A tryptophan on one of the target's helices marks this site, with two leucines, an arginine and an alanine-rich helix around it. The target is a PIN domain nuclease from a toxin-antitoxin system of Pseudomonadota, and the binder is a nanobody. All structures and binding effects here come from prediction, and none has been measured.

Target sequence: MKLLLDTHILIWWANGEDFPAAVADAIAAPDATVYVSIASLWEIVIKRSLGKLTFDLDFRELLERAGFILLPIEIRHLAVLEGLPPHHRDPFDRVLVAQALCDGLTFVSADRTMPRYGATLLPVHSS

Starting nanobody: EVQLVESGGGLVQAGGSLRLSCVASGIDVGLDAVAWYRQPPGNERDWVATIFYKSISYADSVKGRFTVSRDNAKNTLYLQMNSLEPEDTATYYCWDLASKIWGQGTLVTVSS

In silico complex, binder last:
Amino acid sequence: MKLLLDTHILIWWANGEDFPAAVADAIAAPDATVYVSIASLWEIVIKRSLGKLTFDLDFRELLERAGFILLPIEIRHLAVLEGLPPHHRDPFDRVLVAQALCDGLTFVSADRTMPRYGATLLPVHSS
Amino acid sequence: EVQLVESGGGLVQAGGSLRLSCVASGIDVGLDAVAWYRQPPGNERDWVATIFYKSISYADSVKGRFTVSRDNAKNTLYLQMNSLEPEDTATYYCWDLASKIWGQGTLVTVSS
């Protein structure tokens, strides 16, 4: 199963915060391929520069230690993004949804305070 | 080369405790993402817990009874299992997320 992680999962993981067992199970699944979008790293950089979070891990080391694959933004993703429904989600989440749709990735979100924040459009489970 | 070797399994009475060890080489248990899995007799492997950096997550069926810890000096992960039930009978495995390497497993049998 090919997974694309929401930015909040990366932040929670790096900060040692609890996150749903279903997410931890899906990420750890032996048949899972886990992607992290450059858009998520961009969002983290912005929040860190504004003093809104601490994220001290080297991005390359984080990806290597977890076995995550970096997903760049390509022109094909932007084509899908342009066609997404009207604006009710932030720009980073819209890019992630577009990438998930374009590349056939399962979008994974663990934000309990915002379960309907675009994440409810895609399955969150590993088989 | 990544190697994971589980040990500490055995026969234990219901309500008892066991501590499993996963001795690692080729990874760093303080930084790398490692999971515990178990395979009950005749069944699929079930996720038990994952440790990655500062984060530890548990399956609902073991939360409150099982605890993951590590000893970085020995490059070893531990699974402390308390209040064991017959349903906990399984072969327990370590799984390294990045390398996709399994250990050989250690058998835990919980008798009533």
């Amino acid at each position: 199963m090919k997974l694309l992680l929401d930015t909040h999962i990366l932040i929670w993981w790096a900060n040692g915060e609890d996150f749903p067992a279903a997410v931890a199970d899906a990420i750890a699944a032996p048949d899972a391929t886990v992607y992290v979008s450059i858009a998520s790293l961009w969002e983290i950089v912005i929040k860190r520069s504004l003093g809104k979070l601490t994220f001290d891990l080297d991005f390359r080391e984080l990806l290597e230690r977890a076995g995550f694959i970096l997903l760049p933004i390509e022109i094909r993703h932007l084509a899908v993004l342009e066609g997404l429904p009207p604006h009710h989600r932030d720009p980073f989440d819209r890019v992630l949804v577009a990438q998930a749709l374009c590349d056939g990735l399962t979008f994974v979100s663990a934000d309990r305070t915002m379960p309907r924040y675009g994440a409810t459009l895609l399955p969150v489970h590993s088989s | 080369e990544v190697q994971l070797v589980e040990s500490g399994g055995g026969l234990v009475q219901a309500g008892g405790s066991l501590r499993l060890s996963c001795v690692a080489s080729g990874i760093d248990v303080g930084l790398d993402a490692v999971a515990w899995y178990r395979q009950p007799p005749g069944n699929e492997r079930d996720w038990v817990a994952t440790i990655f950096y500062k984060s530890i997550s548990y399956a609902d069926s073991v939360k409150g009874r099982f605890t993951v810890s590590r000893d970085n000096a020995k490059n070893t992960l531990y699974l402390q299992m308390n209040s064991l039930e017959p349903e906990d009978t399984a072969t327990y495995y370590c799984w390294d997320l990045a390398s996709k390497i399994w250990g050989q497993g250690t058998l835990v049998t919980v008798s009533s």

Numbering runs sequentially along each chain and follows no antibody scheme. At the start, the nanobody's CDR1 lies against target R65, while CDR2 covers the tryptophan, W13, and its hydrophobic neighbors. CDR3 and the framework meet the target from A21 to A32. Every change is made in the binder.

## Variant 1: all three CDRs

If L31Q+D32N+Y53R+L97I is introduced, binding is predicted to improve. Q31 rests on target R65 as the leucine did, and N32 replaces a salt bridge to that arginine with a hydrogen bond. R53 keeps target L57 but gives up A14, while I97 keeps target A28 but gives up I27. These contacts do not explain the gain, and no single change can take the credit. All four carry forward as the running best.

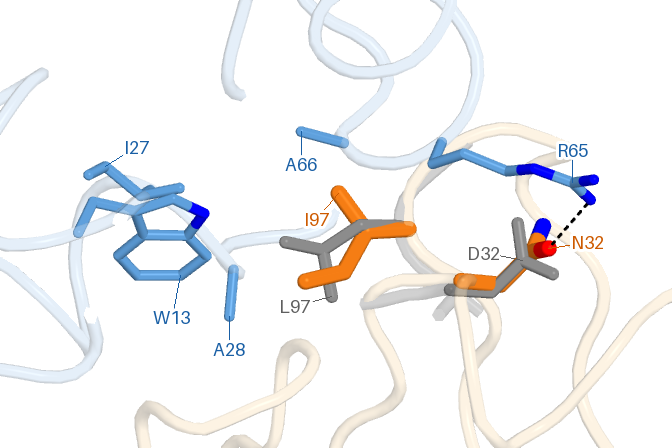
L97I and D32N near target I27, A28 and R65, with old side chains gray, new ones orange and target residues blue. The close-ups each come from a single predicted structure, whose polar contacts are dashed; the description keeps to bonds found in a majority of the models.

## Variant 2: CDR2 and CDR3

The model's verdict on F52N+Y58M+W95V+A98M is severely impaired binding. No reliable pose emerges, so we can only consider what is removed. Binder F52 lies against target W13, L57, L62, R65 and A66, and binder W95 hydrogen-bonds to the target's A28 backbone while resting on P30. Y58 and A98 only graze the target. Losing two well-seated aromatic rings is the likeliest cause.

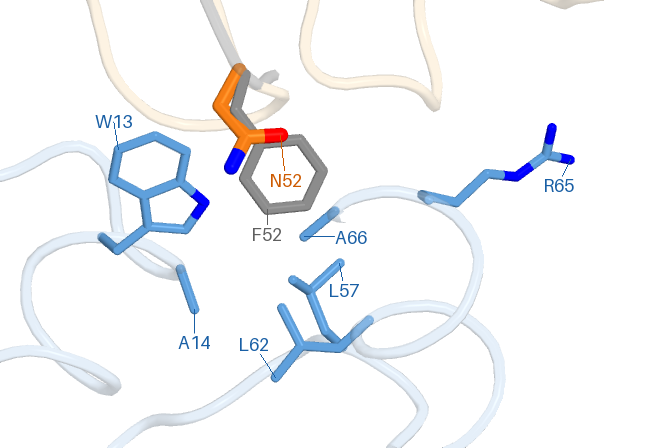
F52N, laid onto the earlier design's pose, among target W13, L57, L62, R65 and A66.

## Variant 3: positions 32, 55 and 57

For N32G+S55R+S57W, no effect on affinity is expected. R55 adds a salt bridge to target D18, and binder W57 spreads over target W13, F19 and A24, a patch the serine hardly reached. Glycine loses the hydrogen bond to target R65, though binder Q31 picks one up, and F52 slips off target A66. Gains and losses may cancel, and the running best stays.

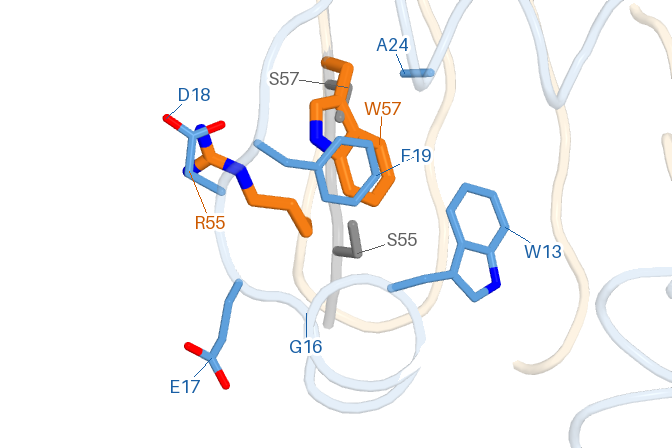
S57W and S55R beside target W13, D18, F19 and A24.

## Variant 4: CDR1 and CDR2

With D28N+A33S+F52L+S55I, predicted association is strongly disfavored relative to the running best. L52 keeps target W13 but turns toward F19, A24 and I27, leaving L57, L62, R65 and A66. S33 lacks the backbone hydrogen bond that alanine made with target R65. I55 gains contacts around target G16, and binder position 28 remains peripheral. I suspect that letting go of the R65 side of the site outweighs the new packing.

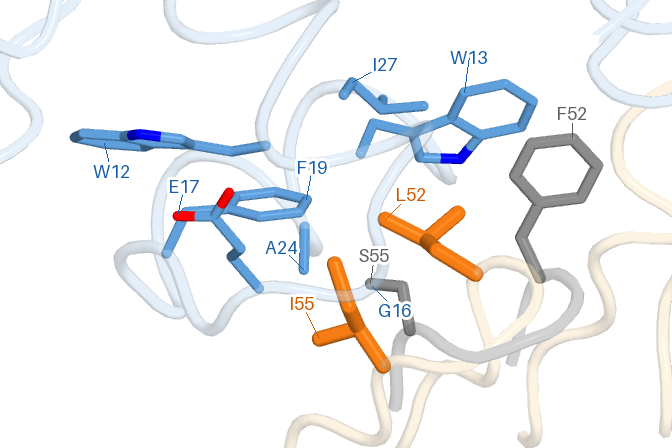
F52L and S55I with target W13, G16, F19, A24 and I27.

## Variant 5: position 52

F52P is probably looser than the running best, according to the model. Proline touches target W13 and F19 but reaches none of phenylalanine's other partners. Binder N32, A33 and T50 gain contacts without making up the loss. This isolated change suggests that the aromatic ring matters for spanning from target W13 to L62, although proline's backbone constraint may also contribute.

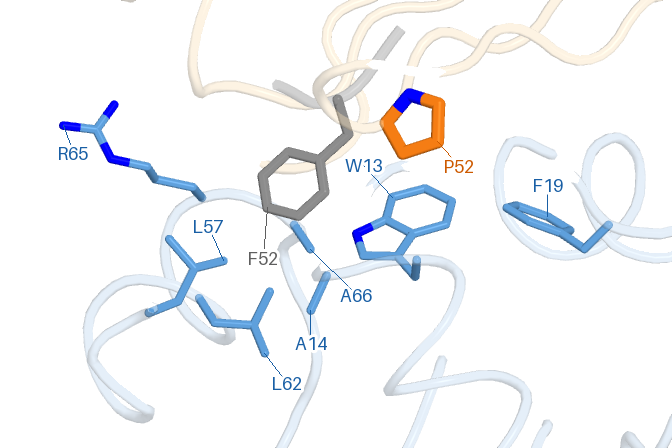
F52P with target W13, F19, L57, L62, R65 and A66.

## Variant 6: position 28 and CDR2

D28N+F52I+R53N+S55D greatly weakens predicted binding. The pose is too uncertain for new contacts to be read. Binder position 28 had little to lose, but isoleucine removes the ring at 52 and asparagine shortens the side chain that reached target L57. D55 also puts a negative charge by the loop carrying target E17 and D18. Any of these three could contribute.

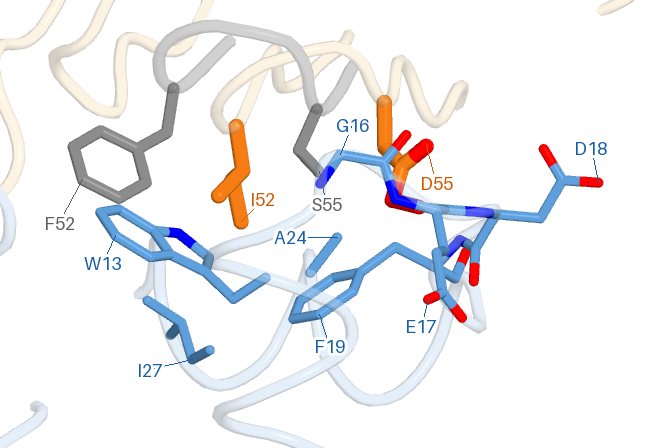
F52I and S55D near target W13, G16, E17, D18 and F19.

## Variant 7: position 95

If W95L is introduced, binding is expected to weaken. Tryptophan offers both an NH for the backbone of target A28 and a flat face for P30. Leucine has no side-chain donor and only brushes those residues. Binder K100 gains contact with P30, while F52 loses target A66. Being hydrophobic is apparently not enough at this position.

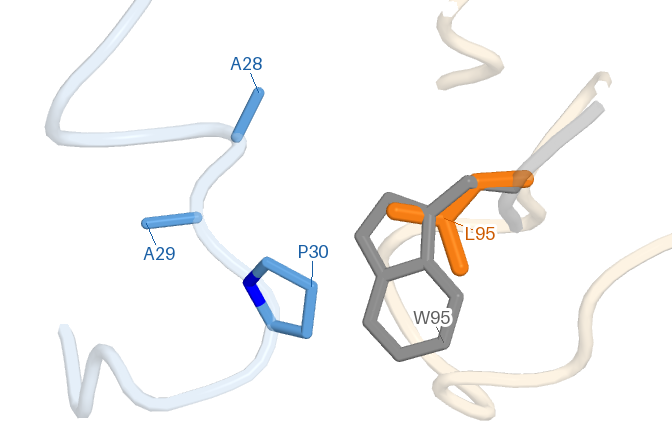
W95L beside target A28, A29 and P30.

## Variant 8: position 54

Modelled binding with K54T is essentially unaltered. Lysine skims target G16, and threonine skims N15 and G16. Binder A33 gains contact with target W13, to no evident benefit. Position 54 seems to sit at the rim, where neither length nor charge counts for much, and the lysine stays.

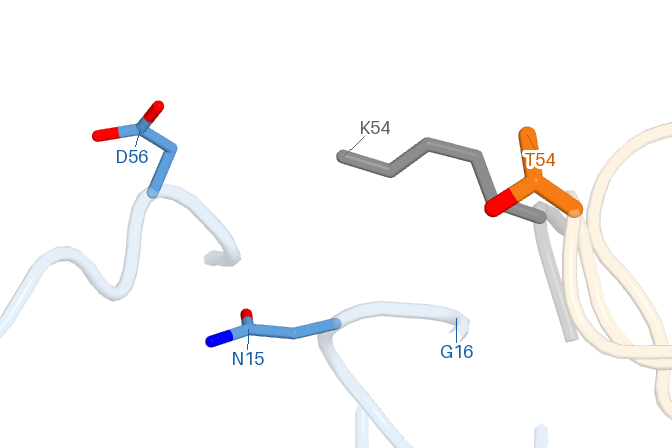
K54T near target N15, G16 and D56.

## Variant 9: positions 50, 55 and 57

The computed effect of T50I+S55T+S57Y on affinity is detrimental. T55 and Y57 of the binder hydrogen-bond to the backbones of target G16 and E17, respectively, and the tyrosine covers F19 and A24. However, I50 leaves target W13 for A24 and A28. Binder W95 loses its hydrogen bond, and binder D46 comes close to the like charge of target D25. Those knock-on effects may outweigh the new bonds.

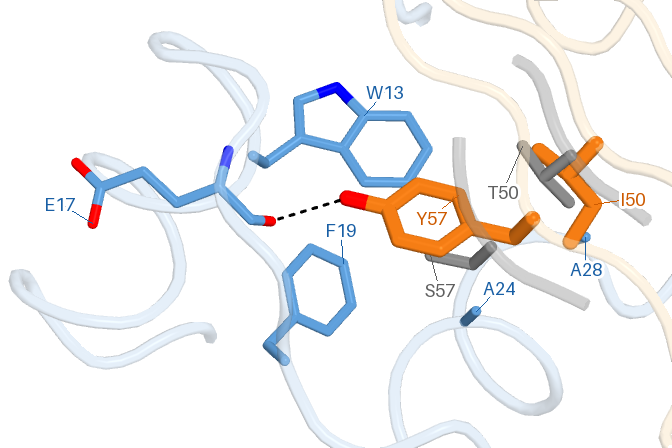
S57Y and T50I with target W13, E17, F19, A24 and A28.

## Variant 10: position 58

For the binder carrying Y58L, predicted association is on par with the running best. Both side chains make only glancing contact with target A21, so this aromatic ring appears to contribute little. The change is not kept.

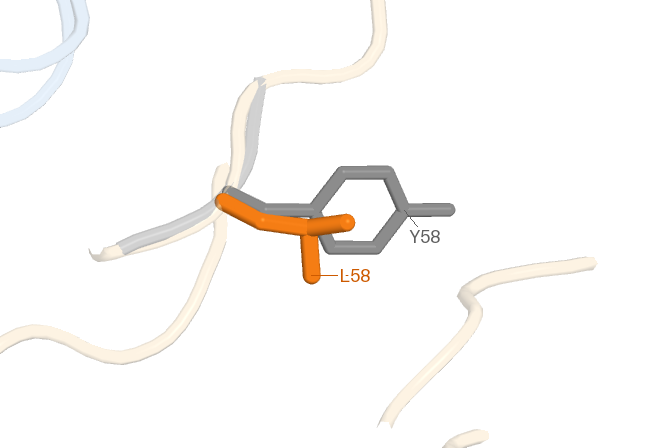
Y58L, with no target residue near enough to be drawn.

## Variant 11: positions 28, 31 and 55

D28P+Q31R+S55I is probably indistinguishable from the running best in modelled binding. Binder P28 settles against target R65, and I55 extends from G16 to W13 and F19. R31 forms a salt bridge with target E61 but also sits close to the positive R65, which may offset it. The extra contacts bring no net gain, and none of the changes is kept.

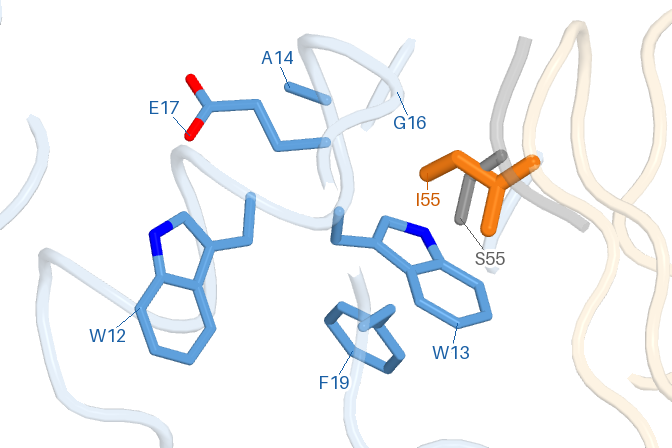
S55I beside target W13, G16, E17 and F19.

## Variant 12: position 55

S55T strengthens predicted binding. Where serine simply rested on target G16, threonine hydrogen-bonds to the backbones of W13 and G16 and packs against W13 and F19. Binder F52 also gains target A14. Threonine plausibly suits this spot because it pairs a hydroxyl for the exposed backbone with a methyl for the aromatic rings. This becomes the running best, and it suggests that the accompanying changes were the trouble in variant 9.

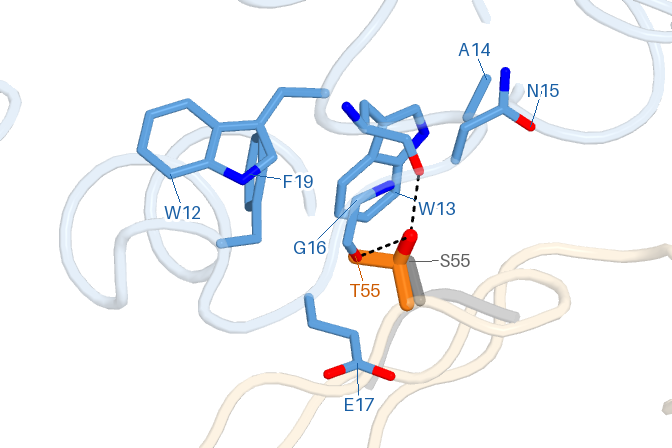
S55T against target W13, G16 and F19.

## Variant 13: positions 52, 57 and 98

If F52Y+S57Q+A98M is introduced, binding is expected to weaken sharply. The model finds no dependable pose. Tyrosine adds a hydroxyl to a ring with largely hydrophobic surroundings, and glutamine replaces a serine that now hydrogen-bonds to the backbone of target F19. Methionine adds bulk near target E64, R65 and G67. Both variants containing A98M lose their pose, but both also alter F52, so the blame cannot be divided.

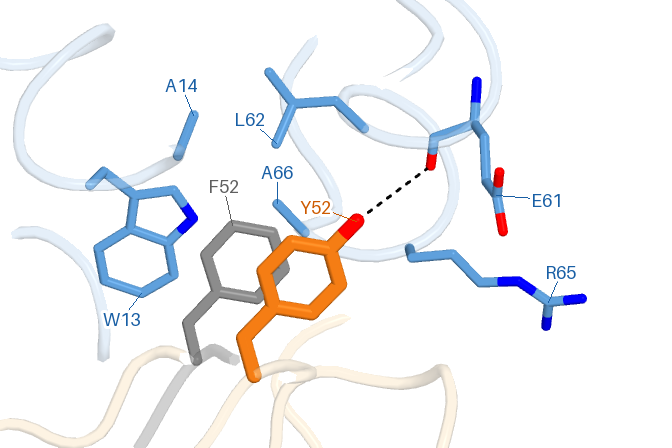
F52Y among target W13, A14, L62, R65 and A66.

## Variant 14: positions 34, 53 and 57

The model returns improved binding for V34M+R53K+S57A. In the running best, R53 hydrogen-bonds to target N15 and the A14 backbone. Lysine trades these for a salt bridge with target E61 and keeps L57. Binder A57 gives up the serine's hydrogen bond, and position 34 has no steady target contact either way.

Elsewhere, binder T50 gains a hydrogen bond to the target's A24 backbone, and A33 packs on target W13 and A66 as F52 releases A14 and A66. The salt bridge is an attractive explanation, but it is not isolated. All three changes enter the running best.

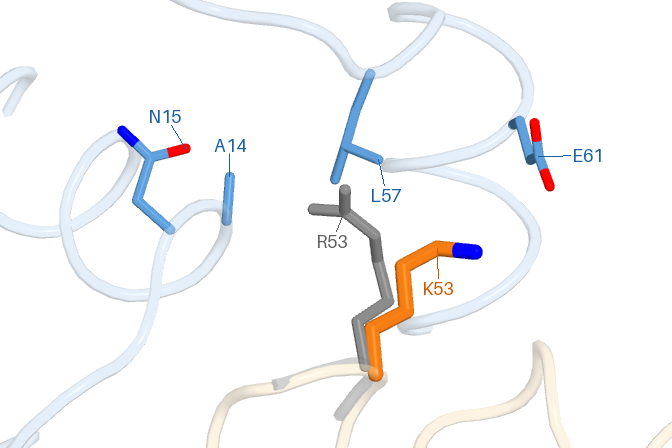
R53K with target A14, N15, L57 and E61.

## Variant 15: positions 32, 50 and 52

The predicted effect of N32D+T50V+F52Y on affinity is unfavorable. Binder D32 restores the salt bridge to target R65. Valine keeps threonine's packing on target W13 and A24, but the hydrogen bond to the A24 backbone disappears. Y52 holds target W13, L57 and L62 while losing R65. Removing a hydroxyl at 50 and adding one at 52 may each carry a cost that the salt bridge does not repay.

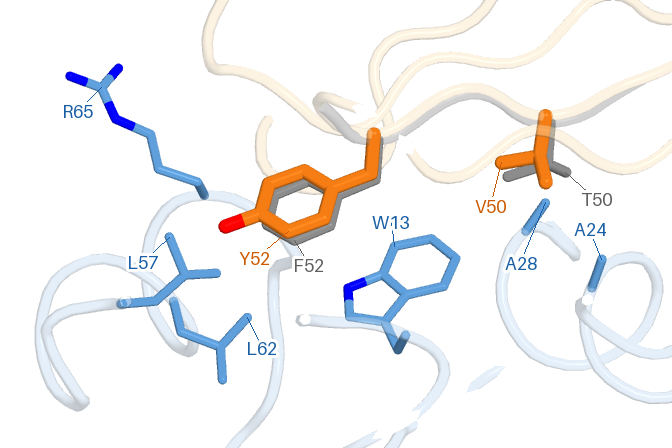
F52Y and T50V with target W13, A24, L57, L62 and R65.

## Variant 16: positions 33, 35, 52 and 57

For the binder carrying A33Q+A35N+F52W+A57P, computed association is heavily disfavored against the running best. Q33 retains alanine's contacts, N35 stays marginal, W52 adds target A66, and P57 rests on target A24. Yet binder T50 loses both its hydrogen bond and its packing with A24, and T55 loses target F19. Larger side chains and a proline may displace CDR2, though the contacts only partly explain so large a drop.

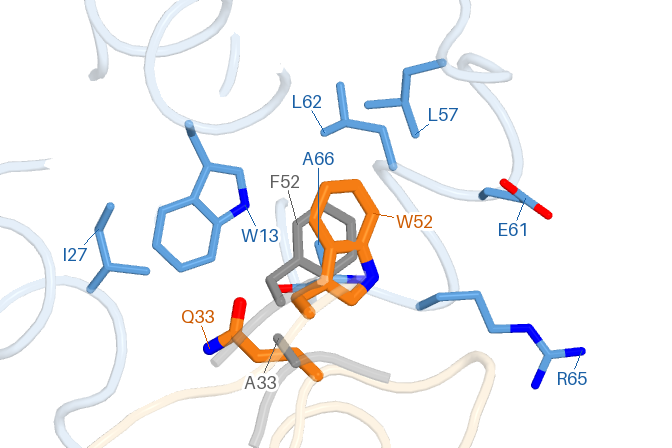
F52W and A33Q among target W13, L57, L62, R65 and A66.

## The resulting design

The best design overall is variant 14, which carries L31Q+D32N+V34M+Y53K+S55T+S57A+L97I relative to the start. Its predicted binding is far better than the starting nanobody's, and its interface is modelled with confidence.

Final sequence: EVQLVESGGGLVQAGGSLRLSCVASGIDVGQNAMAWYRQPPGNERDWVATIFKKTIAYADSVKGRFTVSRDNAKNTLYLQMNSLEPEDTATYYCWDIASKIWGQGTLVTVSS

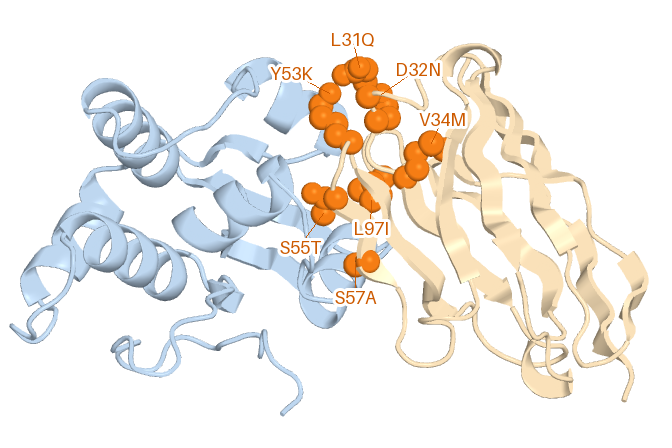
The whole final complex, with the target pale blue, the binder pale orange and side chains that differ from the start as orange spheres.

## What this target wants

The predictions favor phenylalanine at binder position 52, spanning target W13, L57, L62 and R65, and tryptophan at 95, serving target A28 and P30. They also favor threonine at 55, which combines backbone hydrogen bonds with aromatic packing. These positions have the clearest support, since each is tested alone.

The evidence is less direct for threonine at 50 by target A24, lysine at 53 by target E61, and a small alanine at 33 with neutral amides at 31 and 32 around target R65. Binder Y37, W47, I97, K100 and W102 complete the interface but are never varied alone. Positions 54 and 58 tolerate the replacements tried.

The main thing to avoid is replacing F52 or W95, since every variant that does so is predicted to bind worse, even with another aromatic at 52. Added bulk or salt bridges at the rim bring no reliable predicted gain, and new contacts deserve suspicion when they displace existing backbone hydrogen bonds.